The target is a PemK/MazF family toxin from a type II toxin-antitoxin system of Corynebacterium.

Target sequence: MSTSLRPGQIVWVNLSPTSGKEQAGYRPAVVISGPTYLEVVTDLAVVVPVTRTGQGWENHVKLAALESWAMTEQVRTIARSRITRISGTVTPEELRSIRRWVIDLIDEPPTR

Starting nanobody, numbered sequentially along the chain: EVQLVESGGGLVQAGGSLRLSCVASGITISNNVMAWYRQPPGNERDWVATIDGDRTMYADSVKGRFTVSRDNAKNTLYLQMNSLEPEDTATYYCWDWRNDIWGQGTLVTVSS

Computed backbone of the complex, before any changes:
């Protein structure tokens, strides 16, 4: 049985070019979609691209083993056919931090 | 001490060909993820091609016209550019993911 994707895995992907400041090119990304999503929606995965260039942004989560940063504002859904290999797994703490930032960028609480 | 040096740029007429070289020193390029990027005048740096082991990947705009390769014995990355068009005019950079190092670039000008 081939290895299925799991949350926190680091995958190498060809990200299609898009307009503007979106990250393009071949690079690592962290799988952040949950295990039920991954089991049911077998053609897709939700990922956060990784960069080697530290810019000091609070929402760029440092990945210690890779000396790199997960750019949470660039979360995207990709076709699994774009994945060429799996190269590792982030720590549970890193995954939690990445997911928290993605949620916070989408679900801003009301001002009170 | 660690350097990437691009060469082979120049002026060429549309429809022509050039081969760019990127000589690495201080690192071994075998089994590294390495890429070519280009920066058209007045524009942002765009991804062109990546080599990852035996895998090669290309931006849609160059697919079928450009070929990335490497010669491990010479520690050199190549970009063969065929059927050049004026929109291929740019400064071309090689890049190494592992060390996050860029070359200084080589200018390619394609005249109509």
């Amino acid at each position: 049985m081939s290895t299925s994707l799991r949350p926190g895995q680091i995958v190498w992907v060809n990200l299609s070019p898009t307009s503007g400041k979106e990250q393009a090119g071949y690079r690592p990304a962290v799988v952040i979609s949950g295990p039920t999503y991954l089991e049911v929606v077998t053609d897709l995965a939700v990922v956060v691209p990784v960069t080697r260039t530290g810019q000091g942004w609070e929402n760029h989560v440092k990945l210690a083993a890779l000396e790199s940063w997960a750019m949470t504002e660039q979360v995207r859904t990709i076709a699994r056919s774009r994945i060429t290999r799996i190269s590792g797994t982030v720590t549970p703490e890193e995954l939690r931090s990445i997911r928290r930032w993605v949620i916070d960028l989408i679900d801003e609480p009301p001002t009170r | 001490e660690v350097q990437l040096v691009e060469s082979g740029g120049g002026l060429v007429q549309a429809g022509g060909s050039l081969r760019l070289s990127c000589v690495a020193s201080g690192i071994t390029i075998s089994n590294n993820v390495m890429a070519w990027y280009r920066q058209p005048p007045g524009n942002e740096r765009d991804w062109v091609a990546t080599i990852d082991g035996d895998r090669t990947m290309y931006a849609d705009s160059v697919k079928g016209r450009f070929t990335v390769s490497r010669d491990n014995a010479k520690n050199t990355l190549y970009l063969q550019m065929n059927s050049l068009e004026p929109e291929d005019t740019a400064t071309y950079y090689c890049w190494d993911w592992r060390n996050d190092i860029w070359g200084q670039g080589t200018l390619v000008t394609v005249s109509s």

All structures and outcomes here are computed predictions, and none has been tested by experiment.

## Met57 to Phe

What happens when Met57, in the nanobody's CDR2, becomes Phe? Predicted binding is stronger. Methionine rests against the target's Tyr26, while phenylalanine keeps that contact and also reaches target Asn14 and Thr84. Elsewhere, binder Trp95 comes to lie against target Arg52. A broad, rigid ring probably covers this strand surface better than a thin, flexible chain. This mutant becomes the baseline, the design that further swaps build on and are compared with.

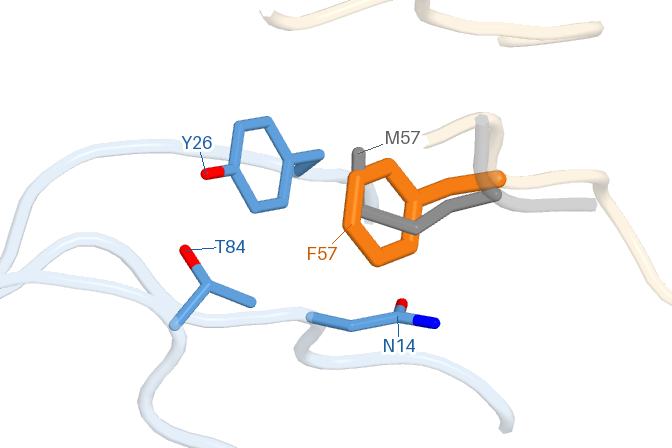
Met57 to Phe, with the old side chain in gray, the new one in orange, and target Asn14, Tyr26 and Thr84 in blue. Only one of the repeated predictions is pictured each time, with dashes for its possible hydrogen bonds; the description keeps to bonds found in a majority of the models.

## Arg98 to Glu

How does the binder fare with a charge reversal in CDR3, Arg98 to Glu? The predicted effect is positive. Both side chains only graze the target's Arg52, so the contacts do not explain the gain. Charge acts over a distance, however, and an acid plausibly makes a better neighbor for that arginine than another arginine does. Glu98 joins Phe57 in the baseline.

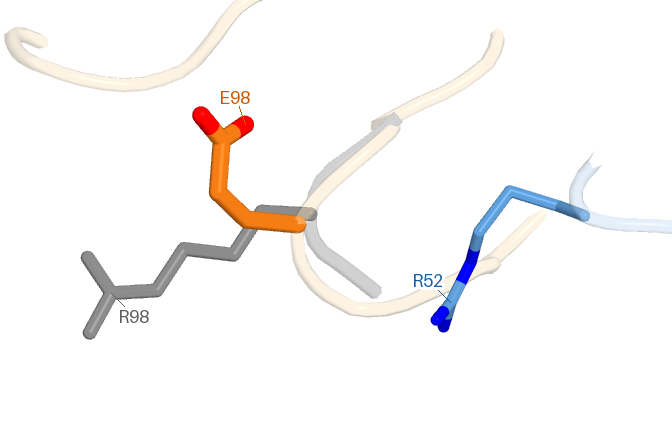
Arg98 to Glu, beside target Arg52.

## Trp97 to Phe

What does a smaller aromatic do in CDR3, with Trp97 changed to Phe? It weakens predicted binding. Phenylalanine retains the contacts with target Trp12, Pro28 and Arg52, including a backbone hydrogen bond to Arg52, but loses Val50 and Thr51. One ring seems too small to span the patch that tryptophan's two rings cover, and Trp97 stays.

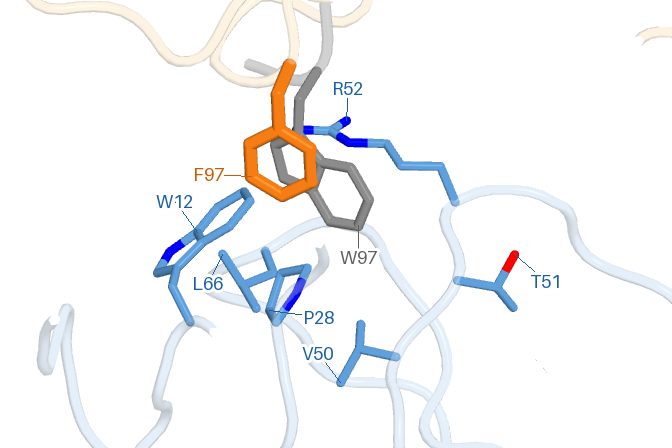
Trp97 to Phe, among target Trp12, Pro28, Val50, Thr51, Arg52 and Leu66.

## Asp52 to Pro

Suppose the binder's Asp52, in CDR2, becomes Pro: what follows? Predicted binding is much weaker, and no reliable bound arrangement emerges. The aspartate forms a salt bridge with target Arg85, and both touches and hydrogen-bonds to target Tyr26. Proline can supply neither polar interaction, and its ring may also strain the CDR2 backbone. The baseline keeps Asp52.

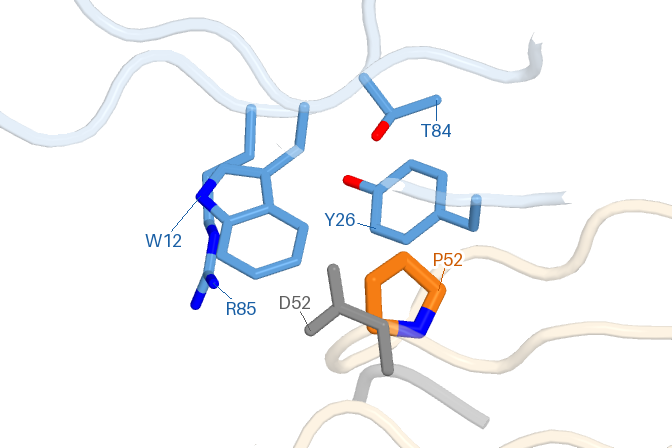
Asp52 to Pro, with target Trp12, Tyr26, Thr84 and Arg85.

## Asp100 to Glu

What difference does one extra carbon make, when Asp100 in CDR3 becomes Glu? The mutant is predicted to bind more strongly. Aspartate simply lies against target Arg52. Glutamate forms a salt bridge with target Arg27, sits against Thr51, and hydrogen-bonds to Thr51, Thr53 and the backbone of Arg52 and Thr53. The added length apparently brings the carboxylate within reach of a cluster of hydrogen-bond donors.

The whole binder shifts as well. Its framework Tyr37 now meets target Leu15 and Gly25, hydrogen-bonding to the Leu15 backbone. In exchange, binder Trp47 leaves target Gly25, and binder Asp52 lets go of target Tyr26. Glu100 is carried forward, along with this new pose.

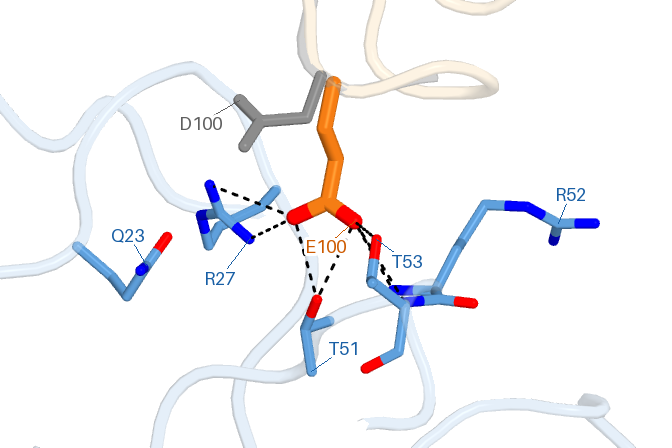
Asp100 to Glu, with the old binder laid onto the new pose beside target Gln23, Arg27, Thr51, Arg52 and Thr53.

## Val33 to Asn

How does a polar residue do in CDR1, with Val33 changed to Asn? The predicted effect is strongly negative. Asparagine touches the same target residues as valine, Trp12 and Tyr26, but the pose moves. Binder Arg45 loses its backbone hydrogen bond to target Ser16, while binder Trp47 and Phe57 part from target Thr84 and Arg85, respectively. An amide, which needs hydrogen-bond partners, probably suits these two aromatic rings less well than a hydrocarbon does. Val33 remains.

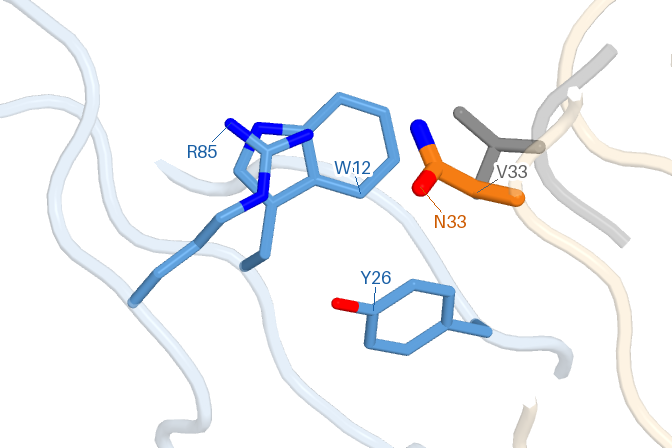
Val33 to Asn, near target Trp12, Tyr26 and Arg85.

## Trp97 to Gln

What comes of changing the binder's Trp97 to Gln? Predicted binding falls sharply. In the current pose, tryptophan lies against target Trp12, Arg27, Pro28, Val50, Thr51 and Arg52, whereas the mutant has no dependable placement. A slender polar chain presumably cannot replace so much flat, nonpolar surface, and the swap is dropped.

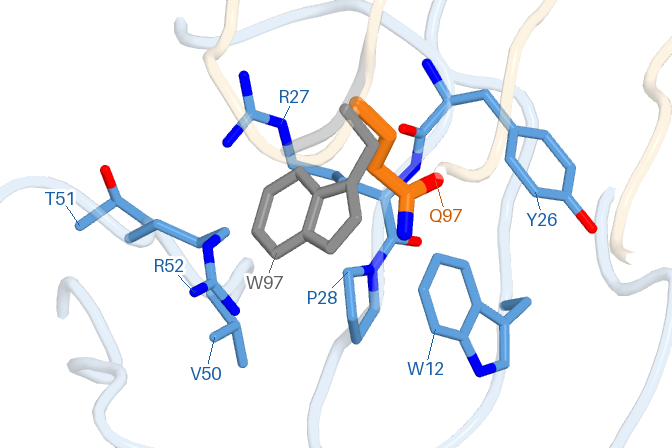
Trp97 to Gln, laid onto the earlier pose among target Trp12, Tyr26, Arg27, Pro28, Val50, Thr51 and Arg52.

## Trp97 to Glu

And if the binder's Trp97 becomes an acid, Glu? Binding is predicted to be far weaker, with no convincing complex. Target Arg27 and Arg52 might look like partners for a carboxylate, but the same patch includes the nonpolar Trp12, Pro28 and Val50. Covering those likely matters more than matching nearby charges, so tryptophan is retained.

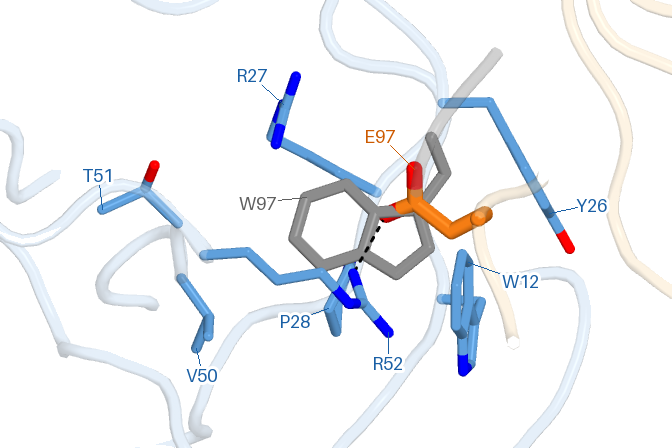
Trp97 to Glu, with target Trp12, Tyr26, Arg27, Pro28, Val50, Thr51 and Arg52.

## Trp97 to Arg

What about a long, basic side chain, the binder's Trp97 to Arg? The predicted effect is large and negative, and the binder's position becomes uncertain. Arginine has length and a flat tip, but it lacks tryptophan's broad nonpolar face and would bring positive charge close to target Arg27 and Arg52. Both features probably count against it. The baseline is unchanged.

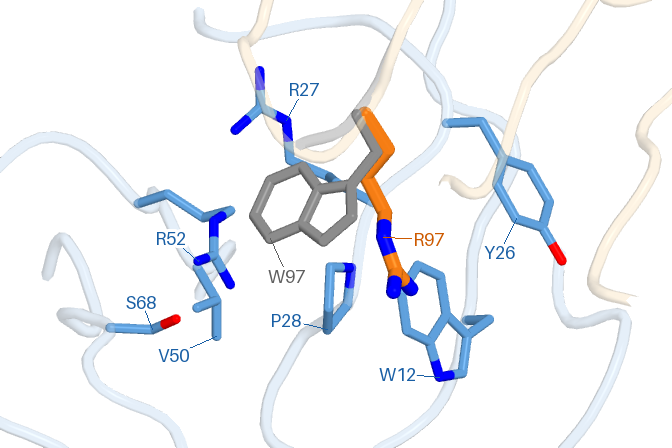
Trp97 to Arg, laid onto the earlier pose among target Trp12, Tyr26, Arg27, Pro28, Val50, Arg52 and Ser68.

## Glu100 to Thr

How does the binder respond when Glu100 becomes Thr? Its predicted binding is much weaker. Threonine touches and hydrogen-bonds to target Arg52, but the Arg27 salt bridge and the bonds to Thr51 and Thr53 are gone. The binder slides back toward its earlier pose: Tyr37 leaves target Leu15 and Gly25, Trp47 returns to target Gly25, and Asp52 rejoins target Tyr26. Short and uncharged, threonine seems unable to hold the site that glutamate reaches. Glu100 is kept.

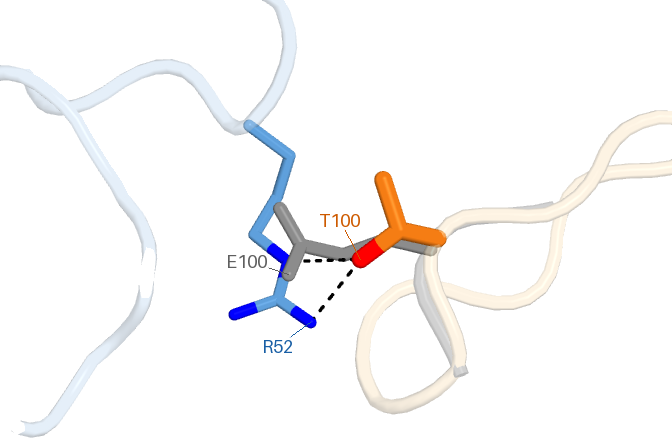
Glu100 to Thr, with the old binder laid onto the new pose next to target Arg52.

## Ala35 to Gly

What is the effect of removing a methyl group, Ala35 to Gly in CDR1? It is strongly negative for predicted binding. Alanine only brushes target Tyr26, and glycine makes no consistent contact. Yet the pose changes as it does with Thr100, with binder Tyr37 losing its hold while Trp47 and Asp52 regain their earlier partners. So faint a contact hardly explains the result; the methyl may instead steady the nanobody's own structure beneath the interface. Ala35 stays.

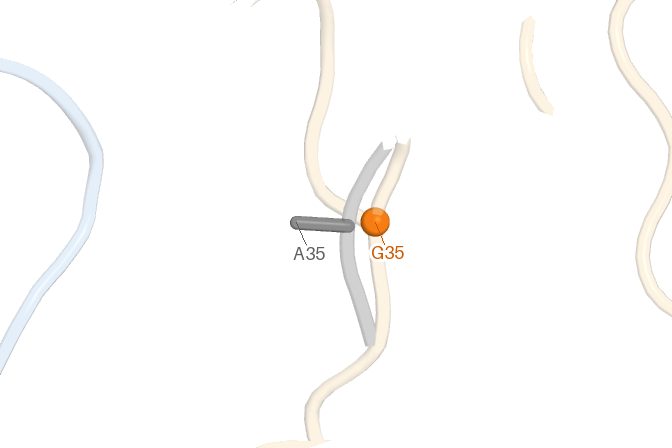
Ala35 to Gly, with the old binder laid onto the new pose and no target residue near enough to draw.

## Ala35 to Met

What if the binder's Ala35 grows to Met? Predicted binding drops steeply, and the mutant cannot be placed with any certainty. Alanine's light touch on target Tyr26 might suggest spare room, but methionine could well crowd that ring or the surrounding binder side chains. The swap is not adopted.

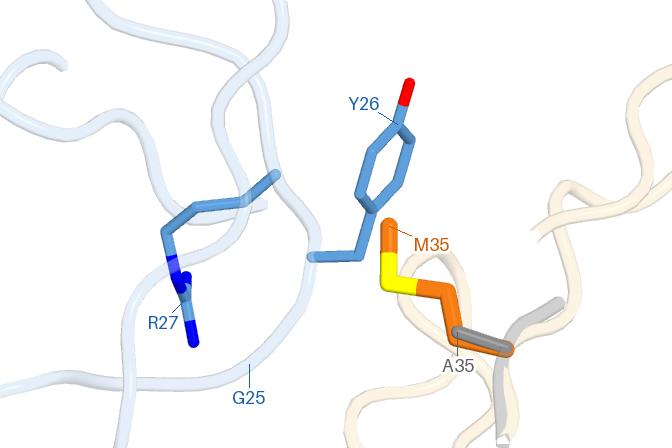
Ala35 to Met, laid onto the earlier pose near target Gly25, Tyr26 and Arg27.

## Glu100 to Arg

Where does reversing the charge of the binder's Glu100, to Arg, lead? To far weaker predicted binding, without a trustworthy pose. Glutamate pairs with target Arg27 and accepts hydrogen bonds around target Thr51, Arg52 and Thr53. Arginine would offer positive charge and donors to a site that already has both. Together with aspartate and threonine, it suggests that this position needs both reach and negative charge. Glu100 remains.

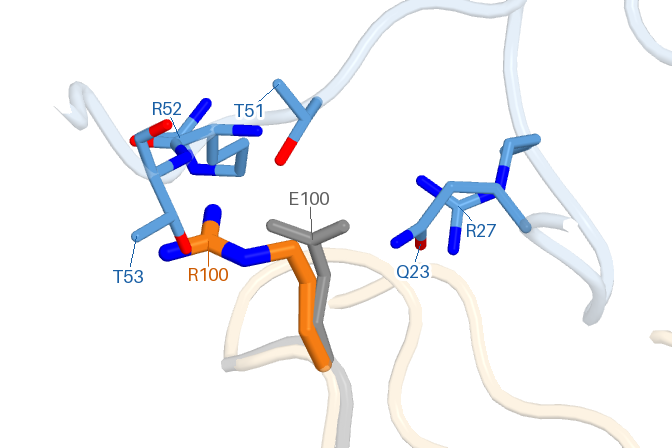
Glu100 to Arg, laid onto the earlier pose with target Gln23, Arg27, Thr51, Arg52 and Thr53.

## Trp97 to Val

How does a compact hydrophobic residue perform, with the binder's Trp97 changed to Val? The predicted effect is heavily negative, and no clear binding mode appears. Valine is nonpolar, but probably far too short to stretch from target Trp12 across to Thr51 and Arg52. Size and shape seem to matter here as well as hydrophobicity, and the baseline retains tryptophan.

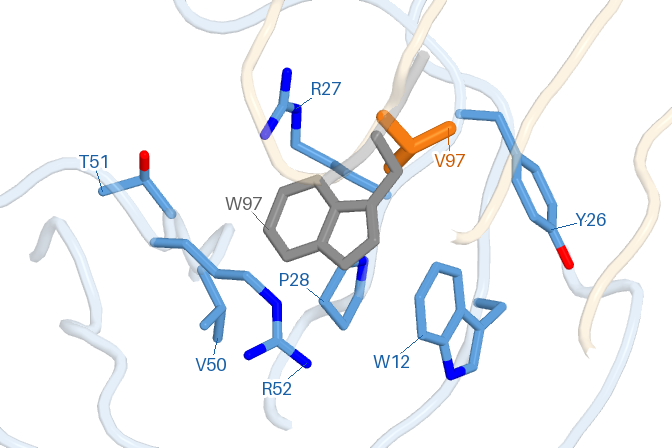
Trp97 to Val, among target Trp12, Tyr26, Arg27, Pro28, Val50, Thr51 and Arg52.

## Trp95 to Thr

What happens at the start of CDR3 when Trp95 becomes Thr? The mutant is predicted to bind much more weakly. Tryptophan lies along target Gly25, Tyr26 and Arg27 and hydrogen-bonds to the Tyr26 backbone; with threonine, the complex is left ill-defined. Threonine can hydrogen-bond too, but it likely lacks the reach and the flat face to follow this stretch of the target. Trp95 is kept.

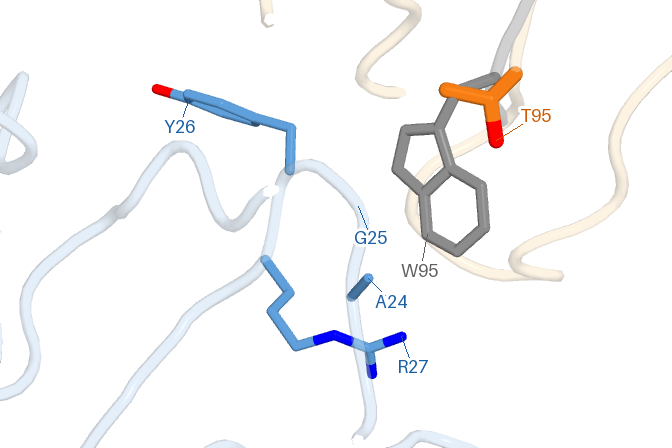
Trp95 to Thr, laid onto the earlier pose beside target Ala24, Gly25, Tyr26 and Arg27.

## Ala35 to Ile

What does a branched side chain do, with the binder's Ala35 changed to Ile? It greatly weakens predicted binding and yields no credible pose. Where alanine skims target Tyr26, isoleucine adds bulk right next to the binder's backbone. As with methionine, crowding is a reasonable guess, and alanine stays in place.

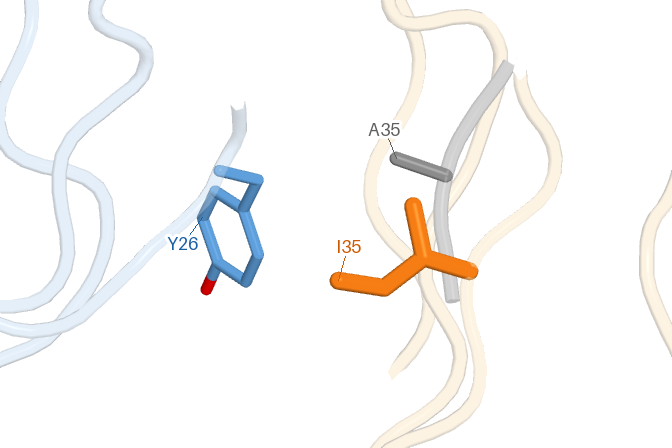
Ala35 to Ile, next to target Tyr26.

## Trp95 to Met

How does the binder fare when Trp95 becomes the flexible, nonpolar Met? Predicted binding is far weaker. Methionine touches target Arg52, giving up Gly25, Tyr26, Arg27 and the backbone hydrogen bond. The pose slips too, with binder Tyr37 leaving target Leu15 and Gly25 while binder Trp47 and Asp52 recover their older contacts. Like threonine, methionine lacks the indole, whose broad face and NH group appear to hold this arrangement. The swap is set aside.

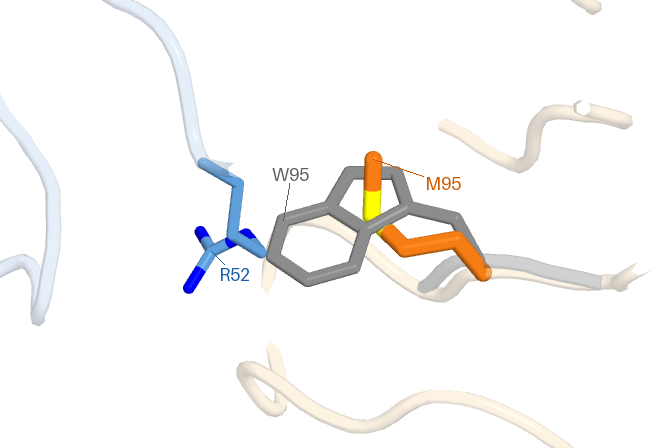
Trp95 to Met, with the old binder laid onto the new pose near target Arg52.

## Ala35 to Glu

What results from putting a charge at the binder's position 35, Ala35 to Glu? The predicted effect is severely negative, and the binder finds no settled position. Glutamate would add both bulk and a possibly buried charge where alanine just grazes target Tyr26. With glycine, methionine and isoleucine also faring poorly, the position seems to need a side chain, but only a very small one. Ala35 is retained.

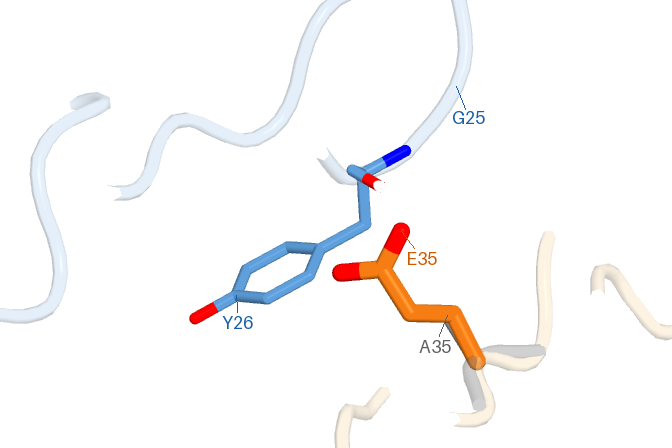
Ala35 to Glu, laid onto the earlier pose beside target Gly25 and Tyr26.

## What this target wants

The best design combines Met57 to Phe, Arg98 to Glu and Asp100 to Glu. Its predicted binding is much stronger than the starting nanobody's, and its interface is modelled with confidence.

Final sequence: EVQLVESGGGLVQAGGSLRLSCVASGITISNNVMAWYRQPPGNERDWVATIDGDRTFYADSVKGRFTVSRDNAKNTLYLQMNSLEPEDTATYYCWDWENEIWGQGTLVTVSS

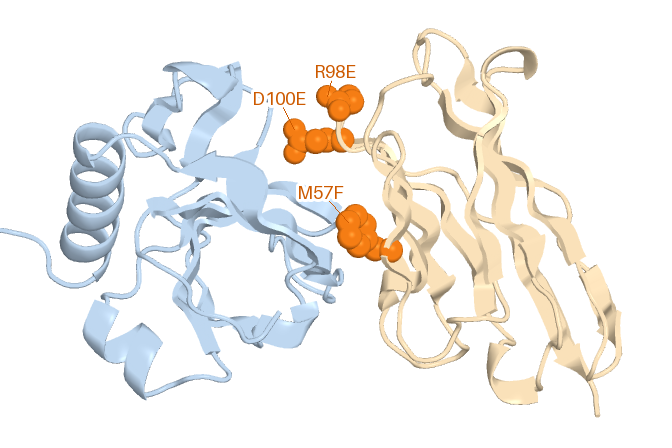
The final complex, with the target in pale blue, the binder in pale orange and the changed side chains as orange spheres.

The predictions favor large aromatics at the center of the interface. Binder Trp97 covers the patch around target Trp12, Pro28 and Val50, and binder Trp95 follows target Gly25 to Arg27. In CDR2, Phe57 is preferred to methionine and ends up against target Thr84 and Arg85. Framework Tyr37, Arg45, Trp47 and Trp102 also contact the target, though no swap tests them.

They also favor acids facing the target's arginines. Binder Glu100 reaches target Arg27 and the donors from Thr51 to Thr53, and in the final pose binder Glu98 forms a salt bridge with target Arg52. Binder Asp52 pairs with target Arg85, although it is compared only with proline. Near target Tyr26, small nonpolar residues do best: Val33 and Ala35 on the binder.

On the same predictions, the things to avoid in the binder are replacing either CDR3 tryptophan, arginine at 98 or 100, a short side chain at 100, proline at 52, a polar amide at 33, and either shrinking or enlarging Ala35.